# Amino acid replacements in a minibinder against an FeS cluster biogenesis protein

The target was an FeS cluster biogenesis domain-containing protein.

Target sequence: MAVELTEAAAKQVRELKRAQNLPENVFLRMGVKGGGCSGLSYSLEFDSEIGTHDKEFEIDGIRVVVDKKSYLYLNGTTLDYVQQGLTGGFTFLNPSAKSSCGCGTSFSA

Starting binder sequence: GPPRARFYPRLLPDGKVKFEMYDPEKLSKEELRELIRQFERIAELMRRDPERYERIFMSTRRNVQEFIRYLRRLLAQ

This is the structural model for those sequences.
Amino acid sequence: MAVELTEAAAKQVRELKRAQNLPENVFLRMGVKGGGCSGLSYSLEFDSEIGTHDKEFEIDGIRVVVDKKSYLYLNGTTLDYVQQGLTGGFTFLNPSAKSSCGCGTSFSA
Amino acid sequence: GPPRARFYPRLLPDGKVKFEMYDPEKLSKEELRELIRQFERIAELMRRDPERYERIFMSTRRNVQEFIRYLRRLLAQ
């Protein structure tokens, strides 16, 4: 249906905004770069610029923005946060319903 | 345990943080060298101001240093 965030992910996004002293108008951009046989390149970053092909969602008070191409891969995913021992804590609970290897749609997760 | 495909921090030139998902075991040697350099910079920030940067990077200096050791093992293969 759309992109989702768990409560844990939303809390951590808000904490990161505070830790970086980011203004209220800054939103979370979720993106996908690359694909094909070179691997997947999902990204999360804070941004304030919205383009004409961006899709915008509000989840637990968090503005989330996804460009149209990235939404093809991100629709139906849920971003979670799980405390891990080494680095990073954001992860996906469920990948998009379908993935295929190759030059068309090329991620699994 | 060893990391899998997850979001990992990257320090941007303006001091902001971006998170990118990758599997370290799929990276080329050049990508591994660049990643080690990036995490060495992150560990240095944590040494200078741990309370700030451990929150921003959601980790500790010790954990980052352990991750760097893991990346160096991958590079040596």

All structures and changes in binding were computed, not measured.

## F7N/K18N/F39H

The F7N/K18N/F39H mutant was predicted to lose much of its affinity and could not be placed reliably on the target. Binder loop residue F7 had nestled among target Y42, L44, L79, F90 and F92, while K18 lay against target E45 and F39 against target T87. A small, polar asparagine probably suited that hydrophobic patch poorly, although the replacements were not tested separately.

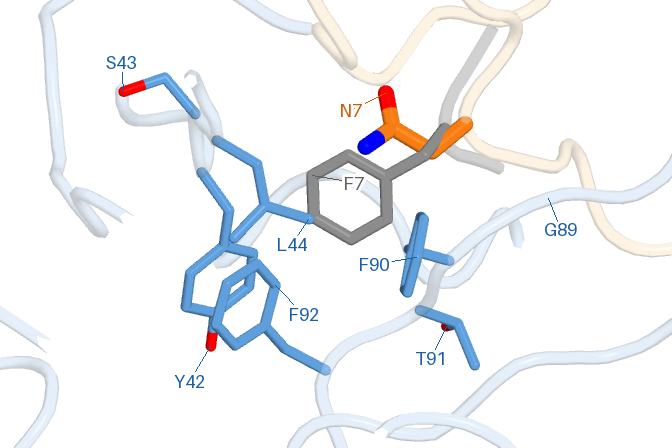
F7N near target Y42, L44, F90 and F92, with the old side chain gray, the new one orange and target residues blue. Here and below, any dashes link polar atoms that lie close in one sampled model; only those that persist from model to model count as bonds in the text.

## R6K/Y8H/F67W

R6K/Y8H/F67W marked a steep predicted regression from the parent sequence, again with no dependable binding geometry. In the binder, R6 had touched target Q84, Y8 had grazed target T87, and F67 had rested on target L86 and T87. Bulky tryptophan may have crowded that target loop, but the cause remained unresolved.

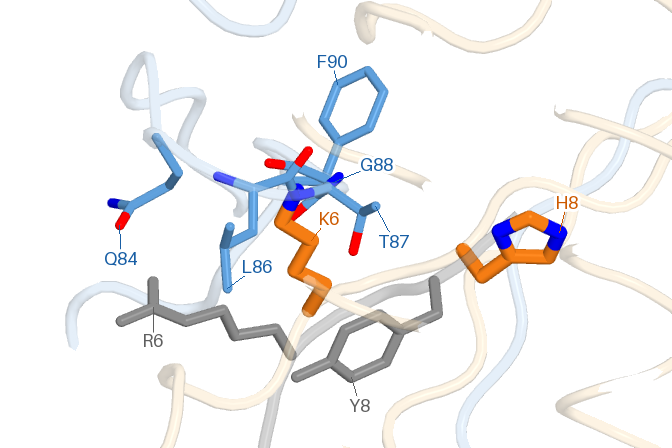
R6K/Y8H laid onto the earlier design's pose, near target Q84, L86 and T87.

## A5N/N63D

A5N/N63D was of interest because it improved predicted binding. Binder loop residue A5 had made no lasting contact, whereas the asparagine formed hydrogen bonds with target T91 and the F92 backbone. In the binder's third helix, D63 traded contact with target L86 for a hydrogen bond to target T87, and binder M58 gained a backbone bond to target G88. These polar links plausibly outweighed some lost packing. The mutant became the parent sequence.

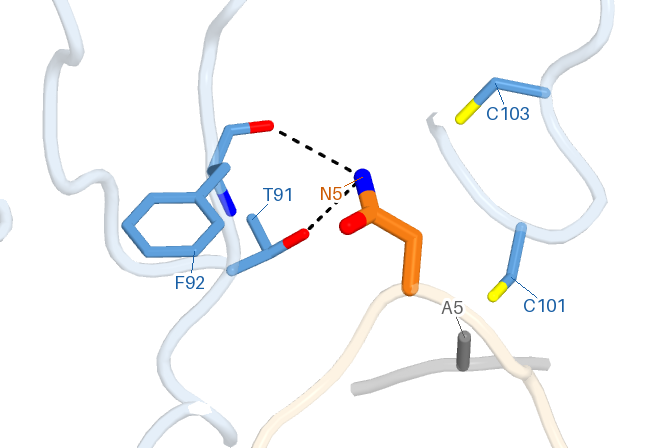
A5N beside target T91 and F92.

## L12R/Q38N/R61E

Following L12R/Q38N/R61E, the modelled complex was more stable. On the binder's first strand, arginine formed a salt bridge with target E45, where leucine had made no persistent contact. Binder positions 38 and 61 stayed off the interface. The charge pair was a possible explanation, though it was not isolated. All three replacements were carried forward.

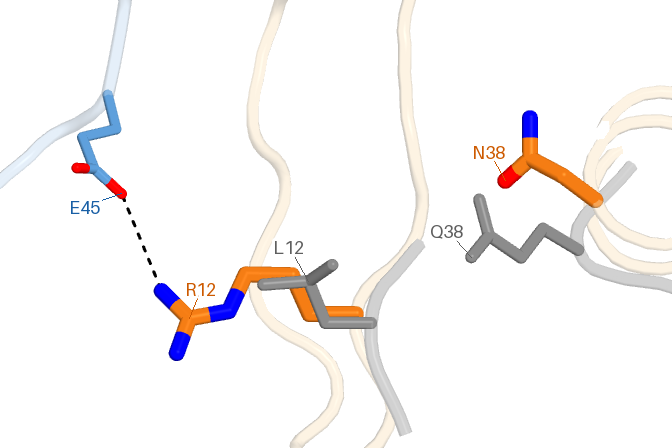
L12R/Q38N, with target E45.

## L27V/T60S

Evaluating L27V/T60S suggested poorer binding. Binder position 27 made no steady contact either way, but loop residue T60 had leaned on target L86, and serine, lacking the methyl group, did not. Nearby hydrogen bonds from binder M58, S59 and D63 to target G88 and T87 also disappeared. The parent sequence was retained.

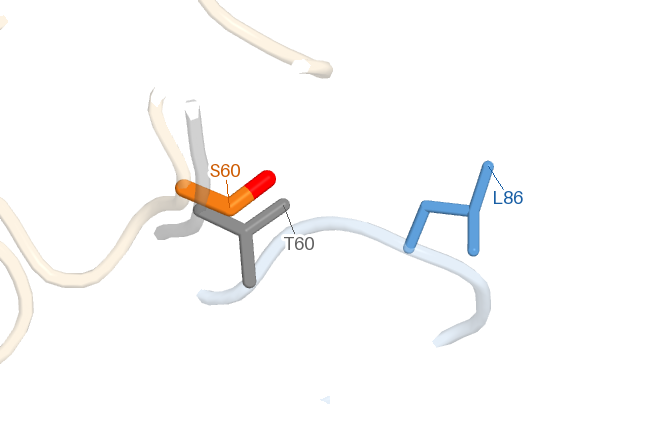
T60S beside target L86.

## M46A/R48E/T60S

The M46A/R48E/T60S mutant was expected to lose affinity and was set aside. Binder positions 46 and 48, in the first helix, lay outside the interface, while S60 only brushed target L86. A second decline with T60S suggested that threonine's methyl group provided useful hydrophobic contact.

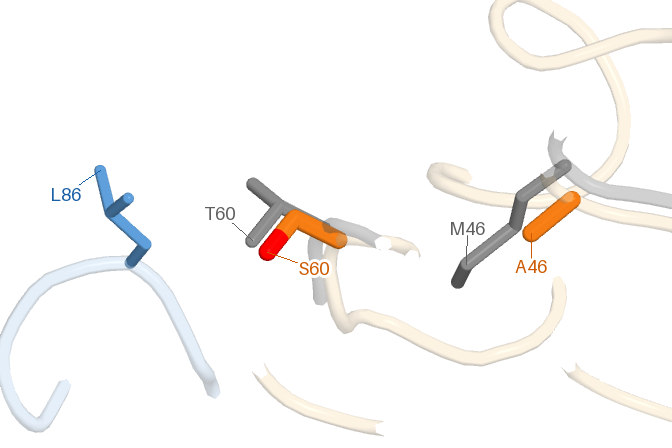
T60S/M46A, with target L86.

## N5A/R6A

N5A/R6A represented a large predicted step back. Binder A5 kept a backbone hydrogen bond to target T91 but lost asparagine's other bonds and its contact with target F92 and P95. Binder A6 lost arginine's bond to the target G88 backbone. Trimming both side chains probably left this loop poorly anchored.

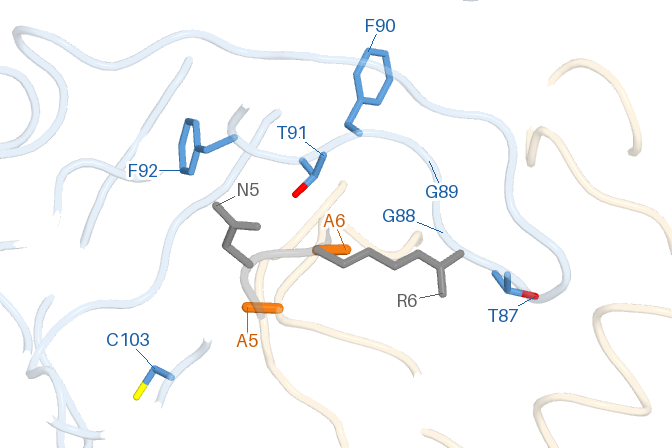
N5A/R6A near target G88, T91 and F92.

## E20Q/M58G

E20Q/M58G deserved a look because it impaired predicted binding. Binder position 20 remained peripheral, but loop residue M58 had fitted among target Q12, L16, Y81 and F90. Glycine gave up that packing and the backbone bond to target G88, bonding instead to target Q83 as the binder shifted. Emptying this largely hydrophobic site was the likelier cause.

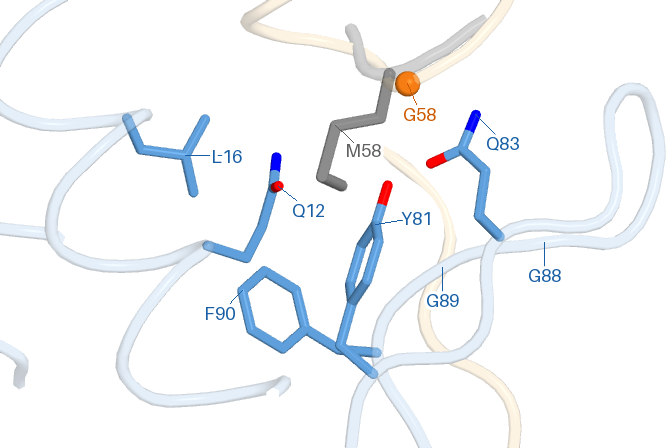
M58G among target Q12, L16, Y81 and F90.

## P3M/R6L

After P3M/R6L, the computed complex was far less stable. Binder M3 newly reached target Q84, and L6 lay against target G89 but could not reproduce arginine's hydrogen bond to the target G88 backbone. Binder F19, S59 and T60 also lost contacts, so the added hydrophobic surface apparently offered too little compensation.

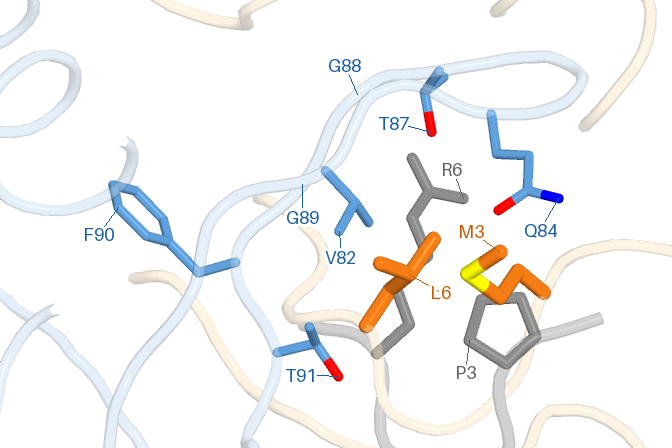
R6L/P3M near target Q84, G88 and G89.

## R48E/F67Y

Modelling R48E/F67Y pointed to better binding. Neither binder helix position touched the target consistently before or after. Binder R6 moved onto target G89 and lost its bond to target G88, showing that this bond was dispensable. The contacts did not explain the gain. This mutant became the parent sequence.

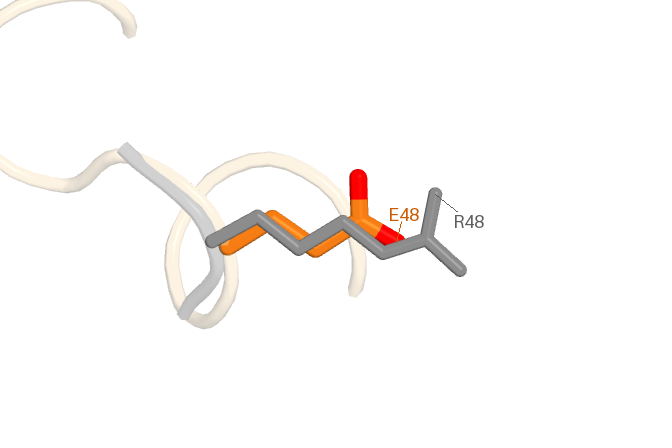
R48E, with no target residue close enough to be drawn.

## R6K/F7M/F19H

The R6K/F7M/F19H mutant was predicted to lose affinity sharply. Binder K6 stayed on target G89, and M7 kept most of phenylalanine's contacts but no longer reached target L79. On the binder's second strand, H19 preserved the backbone bond to target L44 but lost contact with target L16. Both phenylalanine sites seemed to favor a large, hydrophobic ring.

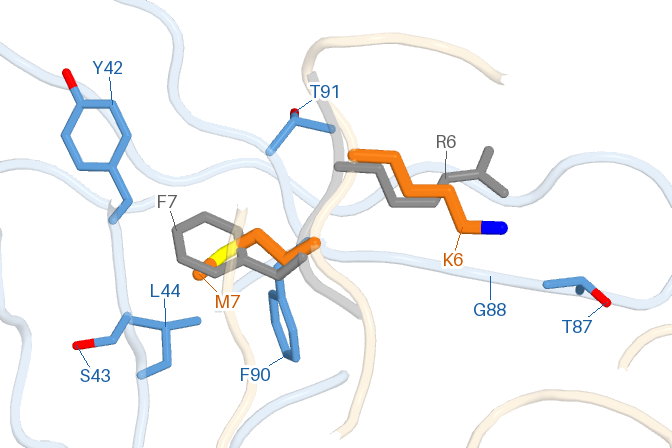
F7M/R6K near target Y42, L44, G88 and F90.

## R6M/I56F

R6M/I56F was a major predicted regression, yielding no trustworthy arrangement of the complex. Binder R6 had lain against target G89, and I56, in the second helix, against target A19 and Q20. Either losing the charge or forcing a ring against the target helix could have been responsible.

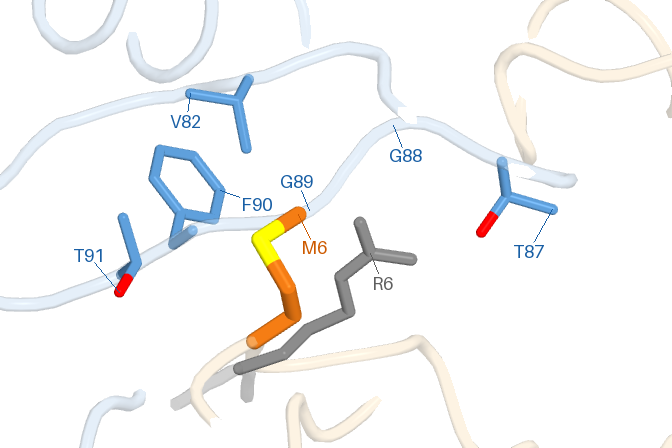
R6M near target G88 and G89.

## R4P/R6L/E30A

R4P/R6L/E30A merited attention because it greatly weakened predicted binding. Binder positions 4 and 30 remained out of contact, and L6 touched target G89 as arginine had. Binder N5 exchanged its bond to target F92 for one to T91, and binder S59 lost its bond to target T87. Leucine at position 6 had now accompanied two large declines, although proline might also have distorted the loop.

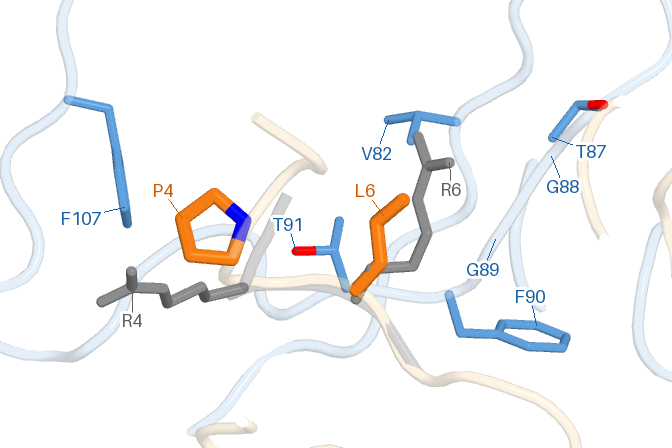
R6L/R4P near target G89 and T91.

## R6F/E20L/D63L

With R6F/E20L/D63L, the modelled complex was less stable. Binder F6 spread across target V82, G89 and T91, and L20 settled on target S43. Binder L63 touched target T87 but could not hydrogen bond to it, and binder N5, S59 and T60 lost interactions too. Extra packing apparently did not make up for the missing polar links.

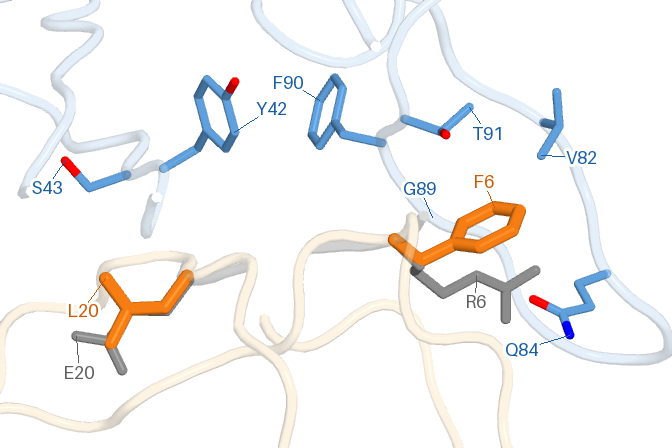
R6F/E20L near target S43, V82, G89 and T91.

## N5V/R12Y

The calculation for N5V/R12Y suggested much poorer binding, with no reliable placement of the binder. Binder N5 had bonded to the target F92 backbone, and R12 had paired with target E45. Valine has no side-chain hydrogen-bonding group and tyrosine no positive charge, but the two effects could not be separated.

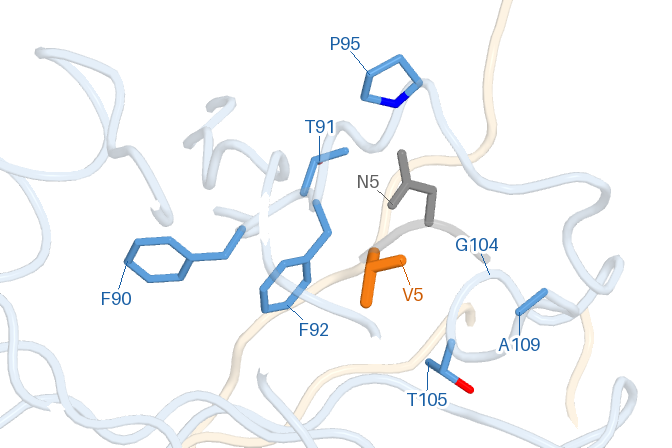
N5V near target T91, F92 and P95.

## R6K/R12E/F19Y

The R6K/R12E/F19Y mutant was predicted to gain affinity. Binder Y19 kept phenylalanine's contact with target L16 and its backbone bond to target L44, regained packing against L44, and added a hydrogen bond to target Q20. Tyrosine plausibly suited a hydrophobic site with a polar rim. Binder K6 remained on target G89, while E12 gave up the salt bridge to target E45, which was evidently not essential. The mutant became the parent sequence.

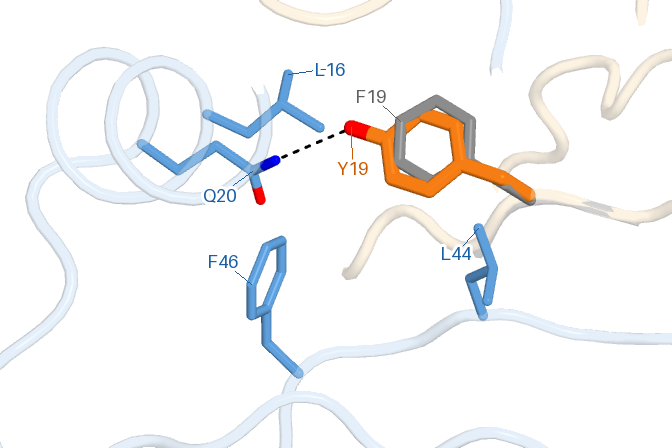
F19Y among target L16, Q20 and L44.

## Y19L/D63N

Y19L/D63N amounted to a large predicted setback, and its position on the target was uncertain. Binder Y19 had contacted target L16, Q20 and L44, and D63 had bonded to target T87. Leucine lacked both ring and hydroxyl, while asparagine removed a charge that may have strengthened the bond to threonine.

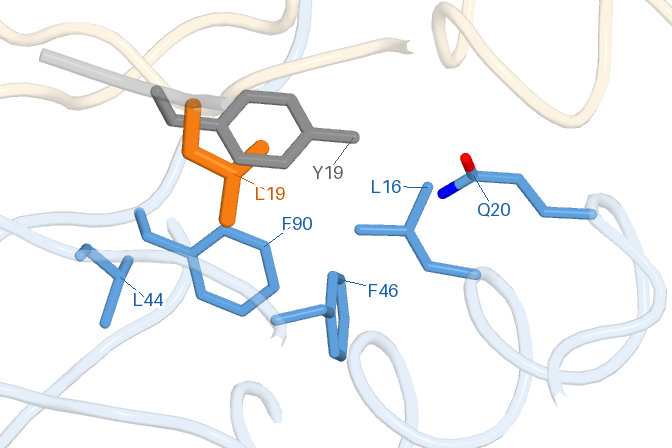
Y19L near target L16, Q20 and L44.

## Y19R/E20M/D63L

Y19R/E20M/D63L was worth examining because it severely impaired predicted binding. The binder shifted, and its R19 kept the backbone bond to target L44 but left target L16 and Q20 for F90. Binder M20 touched target S43, while L63 lay on target L86 without bonding to T87. A charged side chain probably fitted the hydrophobic site at position 19 poorly. The parent sequence was retained.

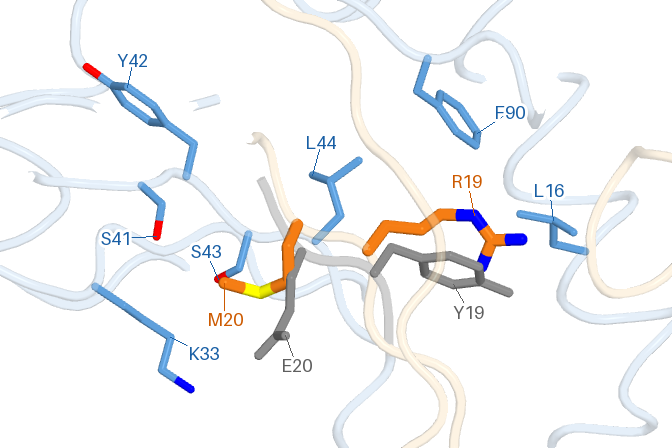
Y19R/E20M near target L16, S43, L44 and F90.

## The final design and the target's preferences

The best design was the R6K/R12E/F19Y mutant, which differed from the start by A5N/R6K/L12E/F19Y/Q38N/R48E/R61E/N63D/F67Y. It was predicted to bind far better than the starting binder, with a confidently modelled interface.

Final binder sequence: GPPRNKFYPRLEPDGKVKYEMYDPEKLSKEELRELIRNFERIAELMREDPERYERIFMSTERDVQEYIRYLRRLLAQ

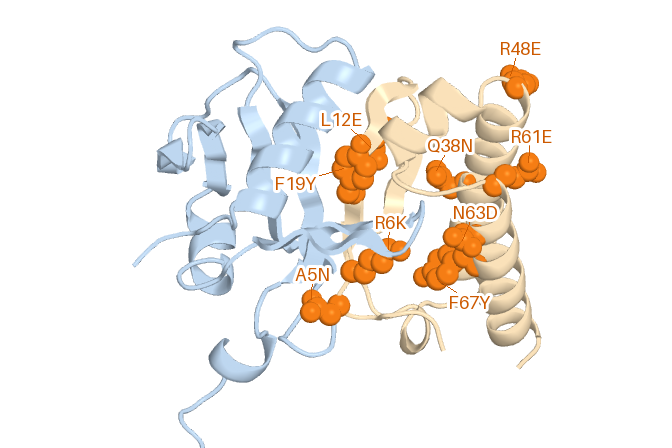
The final complex, with the target pale blue, the binder pale orange and side chains differing from the start as orange spheres.

The predictions favored a binder that paired its backbone with target Y42, L44 and F90, through binder positions 21, 19 and 7, and filled the neighboring hydrophobic sites. Binder position 7 did best with phenylalanine, 19 with tyrosine reaching target Q20, and 58 with methionine against target L16, Y81 and F90. Binder R55 paired with target E15 and I56 rested on target A19 and Q20, although neither was varied alone.

Around this core, the predictions favored binder N5 bonding to the target F92 backbone, T60 against target L86, D63 bonding to target T87, and arginine or lysine at position 6. They disfavored shrinking the hydrophobic anchors, putting histidine, leucine or arginine at binder position 19, and making positions 5, 6 or 63 hydrophobic. Because every mutant combined replacements, these preferences remained inferences.